# Reading the interface of a minibinder for ribosomal protein uL11

The starting design is a helical minibinder of 85 residues, modelled against large ribosomal subunit protein uL11 from Actinomycetes. All structures and outcomes here are computed predictions, and none has been tested by experiment.

Target sequence: MAPAPKKKSRELTLELEAGNAAMVDIGKMLGPTGVNTRQLKLDYDAATAAQRGEIVPVVVTVFEDRSFALRYKTPPTAYLIRKVLGLASGSPRPGSQVVAKMSRAQLREVAERKLPDLNTDDVDAAMRQIAGTARSMGVLIEDE

Starting design: SREEALRRVRDIERQLLSLERRFYPLYRGGEYAKIGQAFHDEIDEGMADINDLAGNPDPEIQRRLNYYRRRFIATFETSREVQRQ

Backbone model:
Amino acid sequence: MAPAPKKKSRELTLELEAGNAAMVDIGKMLGPTGVNTRQLKLDYDAATAAQRGEIVPVVVTVFEDRSFALRYKTPPTAYLIRKVLGLASGSPRPGSQVVAKMSRAQLREVAERKLPDLNTDDVDAAMRQIAGTARSMGVLIEDE
Amino acid sequence: SREEALRRVRDIERQLLSLERRFYPLYRGGEYAKIGQAFHDEIDEGMADINDLAGNPDPEIQRRLNYYRRRFIATFETSREVQRQ
């Protein structure tokens, strides 16, 4: 009989601090699963060490034998928009007031950064998706 | 064994009490610059120790671990709030 693939028991995404994931954040969601949370933190911190200062989401697949697999994502779009514009924790009031302006160069920078998580290699398509998110945050996209 | 698990639970409580005695006076005193990564590292270790025992079937042990877990989380969230300022 061919080797059976491992069966998933749970899959979830955690938003963790790159290079310094907190056990509180890991344990809240994964403690009951019986996975080795110490090893998960070590693996995550090692894999994301070069991105310290960013939030790097990770998809955690837990298998029935209590093993896990990690798939690292790029930071959330809203986070990247705030970072490129220098907004630490800007207004969360979309649509009622413009809180910042975003140049097309800045839009492209975010789009190129998000491209690996998008099923496209078309930067212009990615820029349109990023622009939509930016507008929902009260960010005006400059015409150029 | 149960006795070994109870010893580990007592060690976790000791770690938590020591942490709280050092952290909260700094927090109440507004000495936020002294609240740094070392506190987060201690909380990480305490939470990891609790997680190591999450599979223990003894309901009394799990009740104590849940109580300590809540206190570690509260301290961490307070520390994280200070770090954002």

The binder meets the target with its second and third helices. On helix 2, E45, D49 and D52 form salt bridges with target R38, while A48 rests against that arginine. Binder D44 pairs with target K41 and hydrogen-bonds to the backbone of target M23, and binder N51 hydrogen-bonds to target T37.

Binder M47, with I73 and F76 from helix 3, covers a nonpolar patch made of target A22, M23 and V24. Also on helix 3, E77 pairs with target K28, and R80 with target D25. Each candidate is made from the best design so far, called the parent, and mutations are always in the binder.

## E77G

Consider E77G: relative to the parent, predicted affinity is sharply lowered. The glutamate on helix 3 bridges to target K28, although it also lies near the like-charged target D25. With glycine, no reliable binding pose emerges. Losing the charge pair may be responsible, as may glycine's tendency to destabilize helices. The starting design remains the parent.

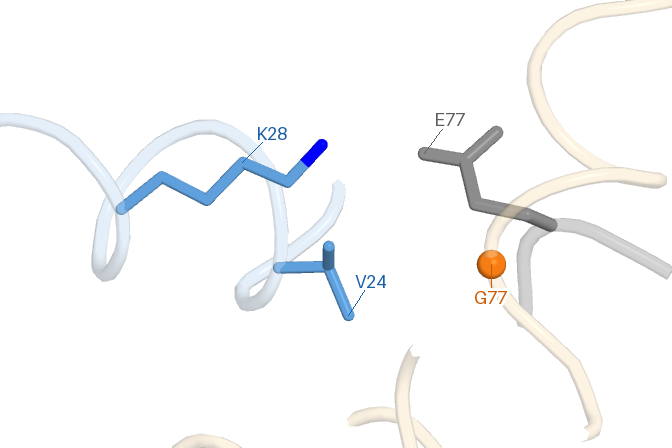
E77G overlaid on the parent's pose near target V24 and K28, with the old side chain gray, the new one orange and target residues blue. Only one of the repeated predictions is pictured each time, with dashes for its possible hydrogen bonds; the text goes by what most predictions agree on, which may be fewer bonds.

## N51Y

Put simply, N51Y is predicted to make the binder stick more tightly. This helix 2 position gives up its hydrogen bond to target T37, and the tyrosine lies against target G27 and G31 instead. Glycines leave a helix surface exposed, so a flat ring can come close, which probably outweighs the lost bond. Binder I73 also loses contact with target K28. This candidate becomes the parent.

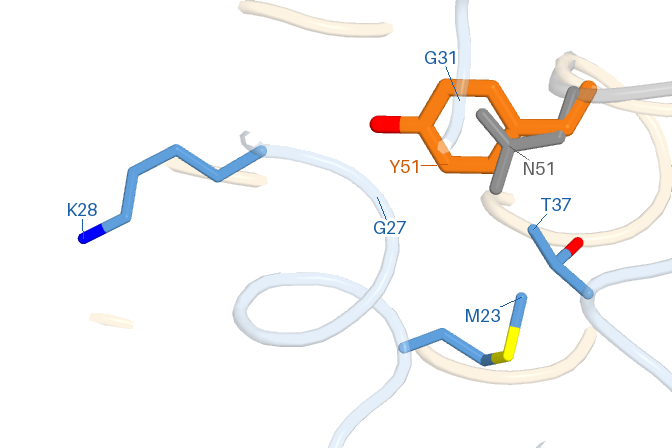
N51Y with target M23, G27, K28, G31 and T37.

## D49E

Here's what D49E does: it leaves computed affinity about the same. The longer acid still bridges to target R38, suggesting that this helix 2 position tolerates some extra reach. Elsewhere, binder D52 settles against that arginine and binder Y51 loses touch with target G31. The parent keeps D49.

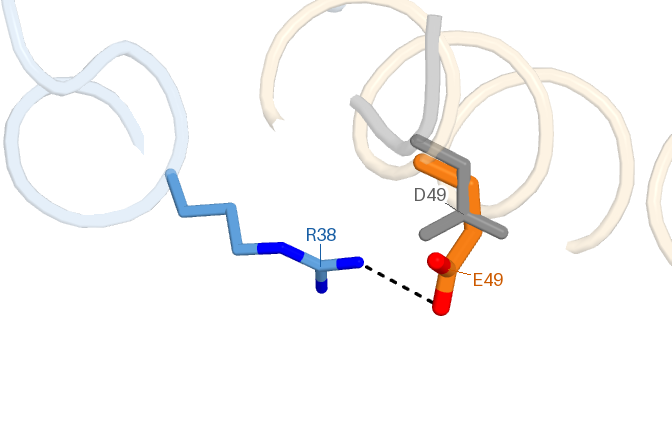
D49E beside target R38.

## A48D

With A48D, predicted binding is diminished. The aspartate keeps alanine's contact with target R38 and adds a salt bridge, but binder E45, D49 and D52 all lose theirs. The new acid seems to compete for an arginine that already has partners. Alanine stays.

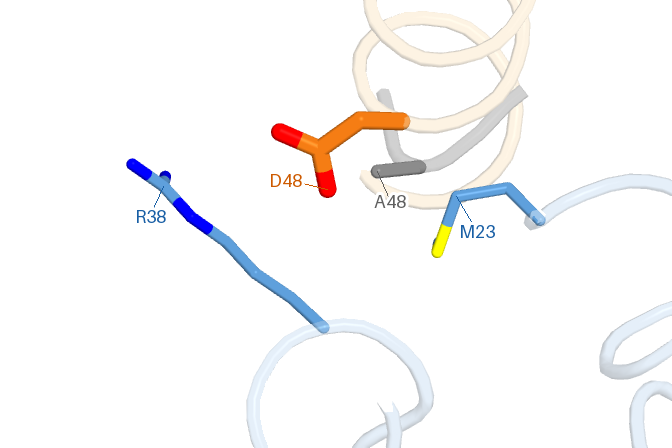
A48D with target M23 and R38.

## D52Y

D52Y, compared with the parent, produces far looser binding in the model. Tyrosine cannot replace the aspartate's salt bridge to target R38, and the candidate has no dependable placement on the target. Lost charge and added bulk could both contribute, and the mutation is dropped.

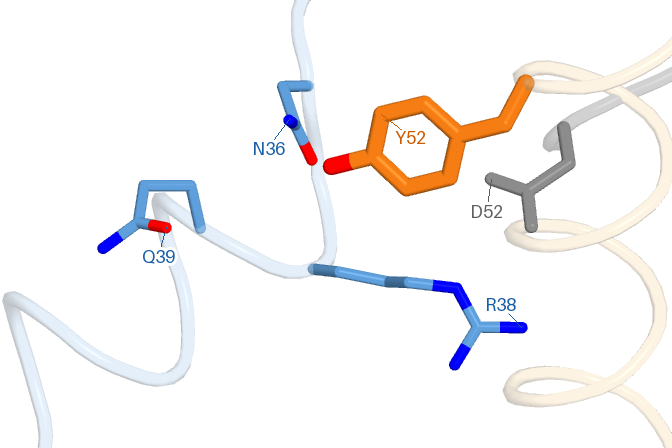
D52Y overlaid on the parent's pose, with target N36, R38 and Q39.

## A48I and A54L

Consider A48I together with A54L: expected affinity falls steeply. In the parent, these helix 2 alanines face the target, A48 lying against target R38 and A54 just grazing target G31. With both enlarged, the bound arrangement becomes uncertain. Crowding is plausible, but neither mutation can be singled out. Both alanines are retained.

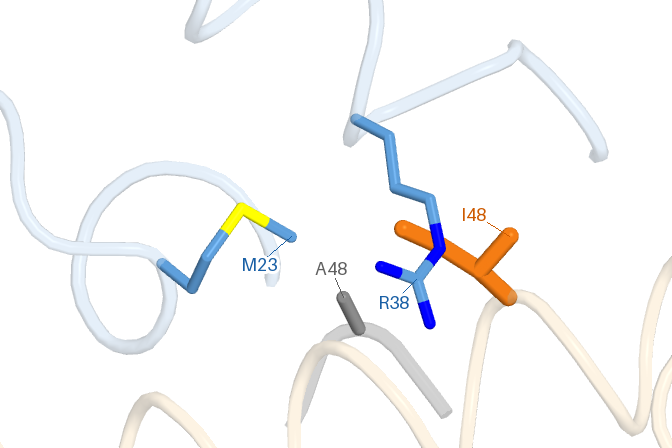
A48I overlaid on the parent's pose, with target M23 and R38.

## I73E and E77D

Put simply, I73E with E77D gives a tighter predicted grip. On helix 3, E73 still touches target V24 as isoleucine did, presumably through its methylene groups. In the current parent, binder E77 sits near target D25 without a steady bridge to target K28. The shorter D77 makes that bridge and avoids the like charge, and binder M47 regains contact with target M23.

Better charge placement is a reasonable explanation, though the result belongs to the pair. Both mutations join Y51 in the new parent.

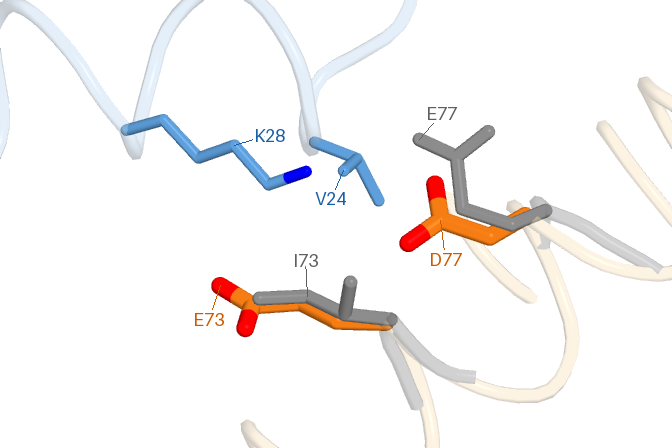
I73E and E77D with target V24 and K28.

## D52W

Here's what D52W does: it greatly lowers predicted affinity. A large, neutral indole replaces the acid that pairs with target R38, and no convincing complex forms. This echoes tyrosine, again leaving charge and size entangled. The parent is unchanged.

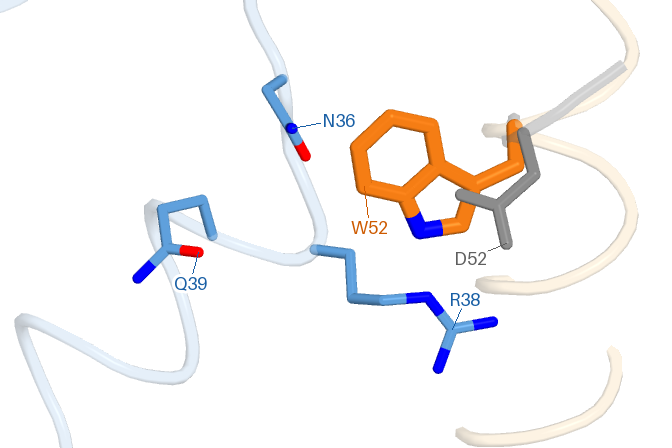
D52W overlaid on the parent's pose, with target N36, R38 and Q39.

## D52S

In the D52S candidate, modelled binding is diminished. Serine loses the bridge to target R38 and finds no lasting contact of its own, while the distant pairing of binder D77 with target K28 also disappears. Because even a small replacement does worse, the charge itself probably matters, and bulk may explain the larger losses with aromatic rings. D52 is kept.

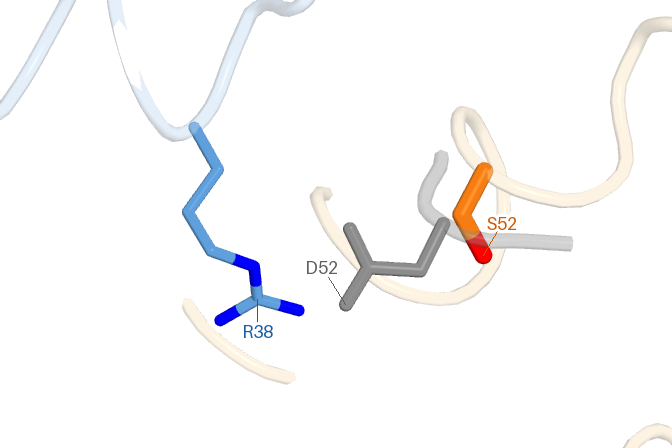
D52S beside target R38.

## Q37N

Against the parent, Q37N produces much looser predicted binding. The parent's Q37, on helix 2, hydrogen-bonds to N20 in a target loop. Asparagine offers the same amide on a side chain one carbon shorter, yet the binder can no longer be placed with confidence. Reach may be what it lacks, and glutamine stays.

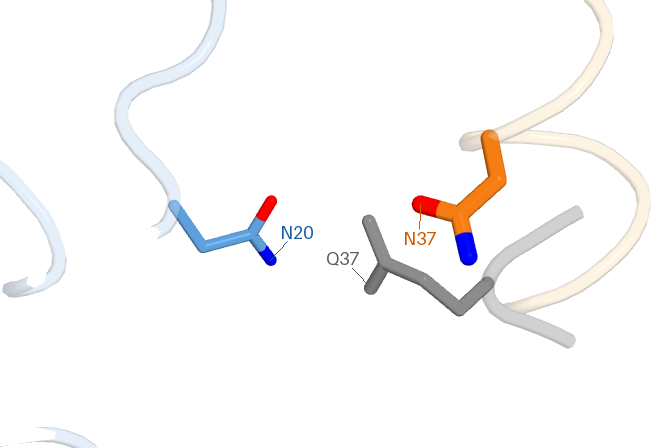
Q37N overlaid on the parent's pose, with target N20.

## Y51T

Consider Y51T: computed affinity drops a long way. In this parent, the tyrosine covers target G27 and G31 and hydrogen-bonds to the backbone of that G27. Threonine only brushes target T37. It has a hydroxyl too, but apparently lacks the length and broad face that suit the glycine surface. Y51 is retained.

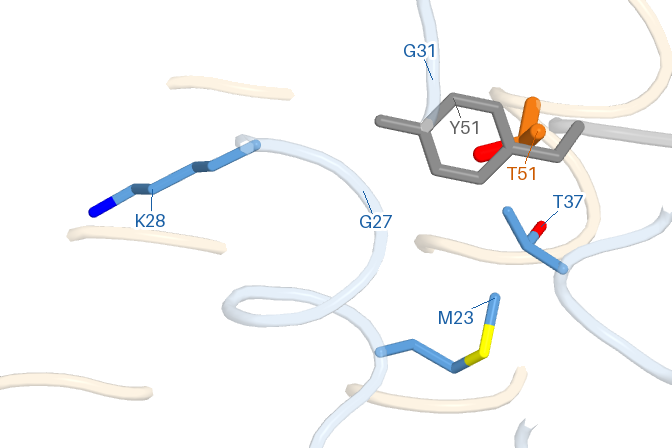
Y51T with target M23, G27, K28, G31 and T37.

## S79Y

Put simply, S79Y is expected to make the binder hold on more tightly. Neither serine nor tyrosine at this helix 3 position touches the target consistently, so direct contacts do not explain the gain. Elsewhere, binder H40 comes to rest on target A22, and binder R80 no longer sits near the like-charged target K28. A small shift in how the helices sit could be involved. S79Y is carried forward.

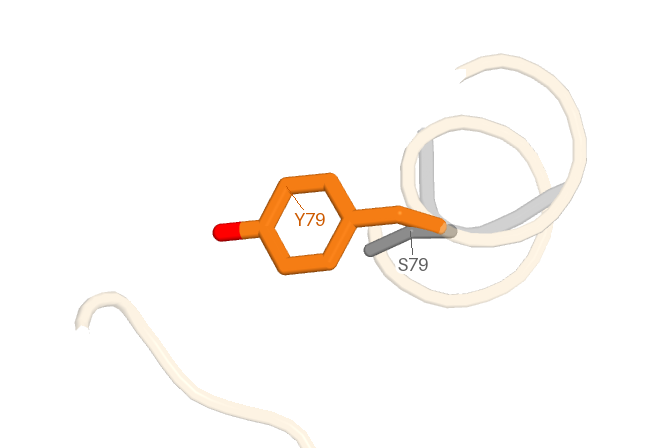
S79Y, with no target residue close enough to be drawn.

## M47F and R80A

Here's what M47F and R80A do together: they lower predicted affinity. On helix 2, phenylalanine keeps methionine's contacts with target M23 and V24. On helix 3, alanine gives up arginine's bridge to target D25. Binder E73 also leaves target V24, and binder D77 separates from target K28. Helix 3 appears less well anchored, but either mutation could contribute. Neither is kept.

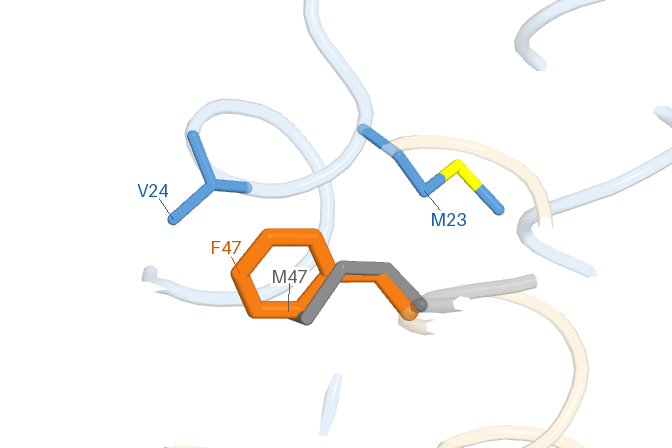
M47F with target M23 and V24.

## D44W

With D44W, computed binding is severely diminished. This helix 2 aspartate nestles against target M23 and K41, hydrogen-bonding to the methionine's backbone and pairing with the lysine's charge. Tryptophan yields no trustworthy pose, probably because a bulky ring cannot stand in for a compact carboxylate. D44 stays.

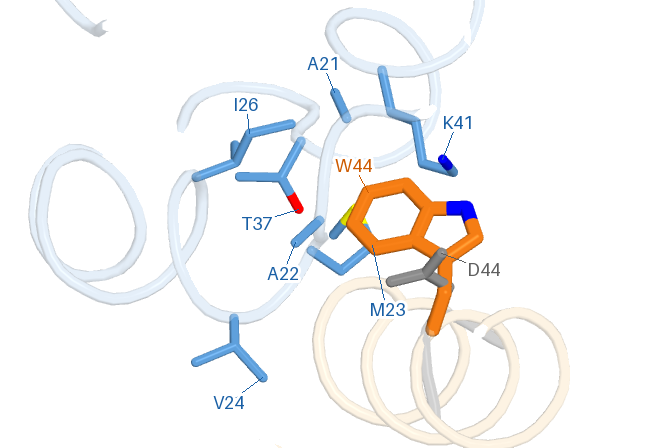
D44W overlaid on the parent's pose, with target residues including M23, V24 and K41.

## Q37D and R80K

Q37D with R80K, compared with the parent, produces looser modelled binding. Binder D37 loses glutamine's hydrogen bond to target N20 and only skims target R52. Binder K80 remains positive but does not hold target D25, and the bridge from binder D77 to target K28 goes too. Charge alone seems insufficient to preserve the arginine's contact, although the cost of each mutation is unresolved. The parent stands.

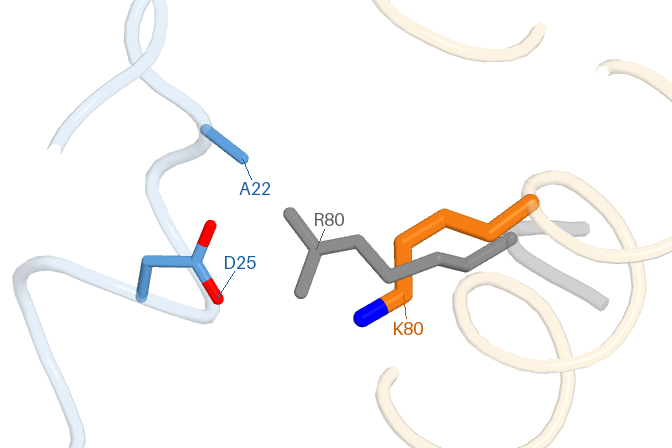
R80K with target A22 and D25.

## I43K and D77L

Consider I43K with D77L: predicted affinity is far lower. Lysine puts a charge on helix 2 where isoleucine lightly touches the nonpolar target V24, while leucine removes the helix 3 acid that pairs with target K28. Either could explain why no well-defined complex is found. Both are set aside.

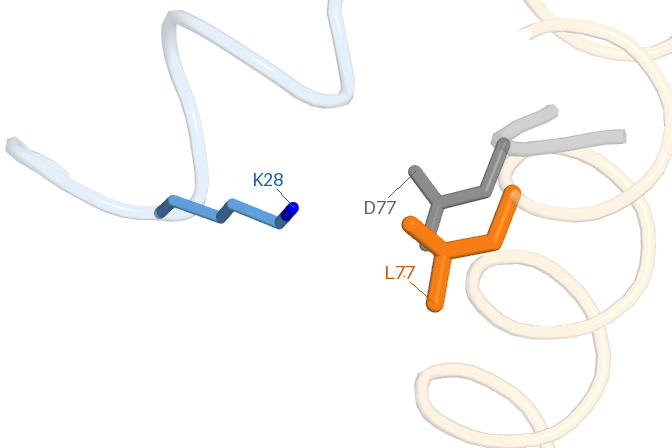
D77L overlaid on the parent's pose, with target K28.

## What the target wants from a binder

The best design carries N51Y, I73E, E77D and S79Y. Its predicted binding is far better than that of the starting design, and its interface is modelled with confidence.

Final design: SREEALRRVRDIERQLLSLERRFYPLYRGGEYAKIGQAFHDEIDEGMADIYDLAGNPDPEIQRRLNYYRRRFEATFDTYREVQRQ

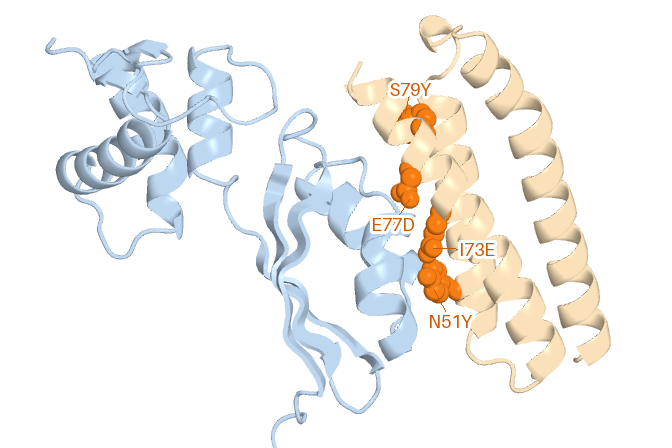
The whole final complex, with the target pale blue, the binder pale orange and side chains that differ from the start as orange spheres.

On helix 2, the predictions favor acids facing the target's positive charges: D44 at target K41 and the M23 backbone, and E45, D49 and D52 around target R38. Binder position 49 accepts either acid, while position 48 does best as a small, neutral alanine. They also favor tyrosine at 51 over target G27 and G31, and glutamine at 37 to reach target N20.

Binder H40, M47, E73 and F76 cover the target's nonpolar stretch from A22 to V24. Beside it, the favored helix 3 has aspartate at 77 for target K28 and arginine at 80 for target D25, with tyrosine at 79 apparently helping indirectly.

The predictions argue against bulky rings at binder positions 44 and 52, removing the acid at 52 or 77, adding a competing acid at 48, and shortening the side chains at 37 and 51.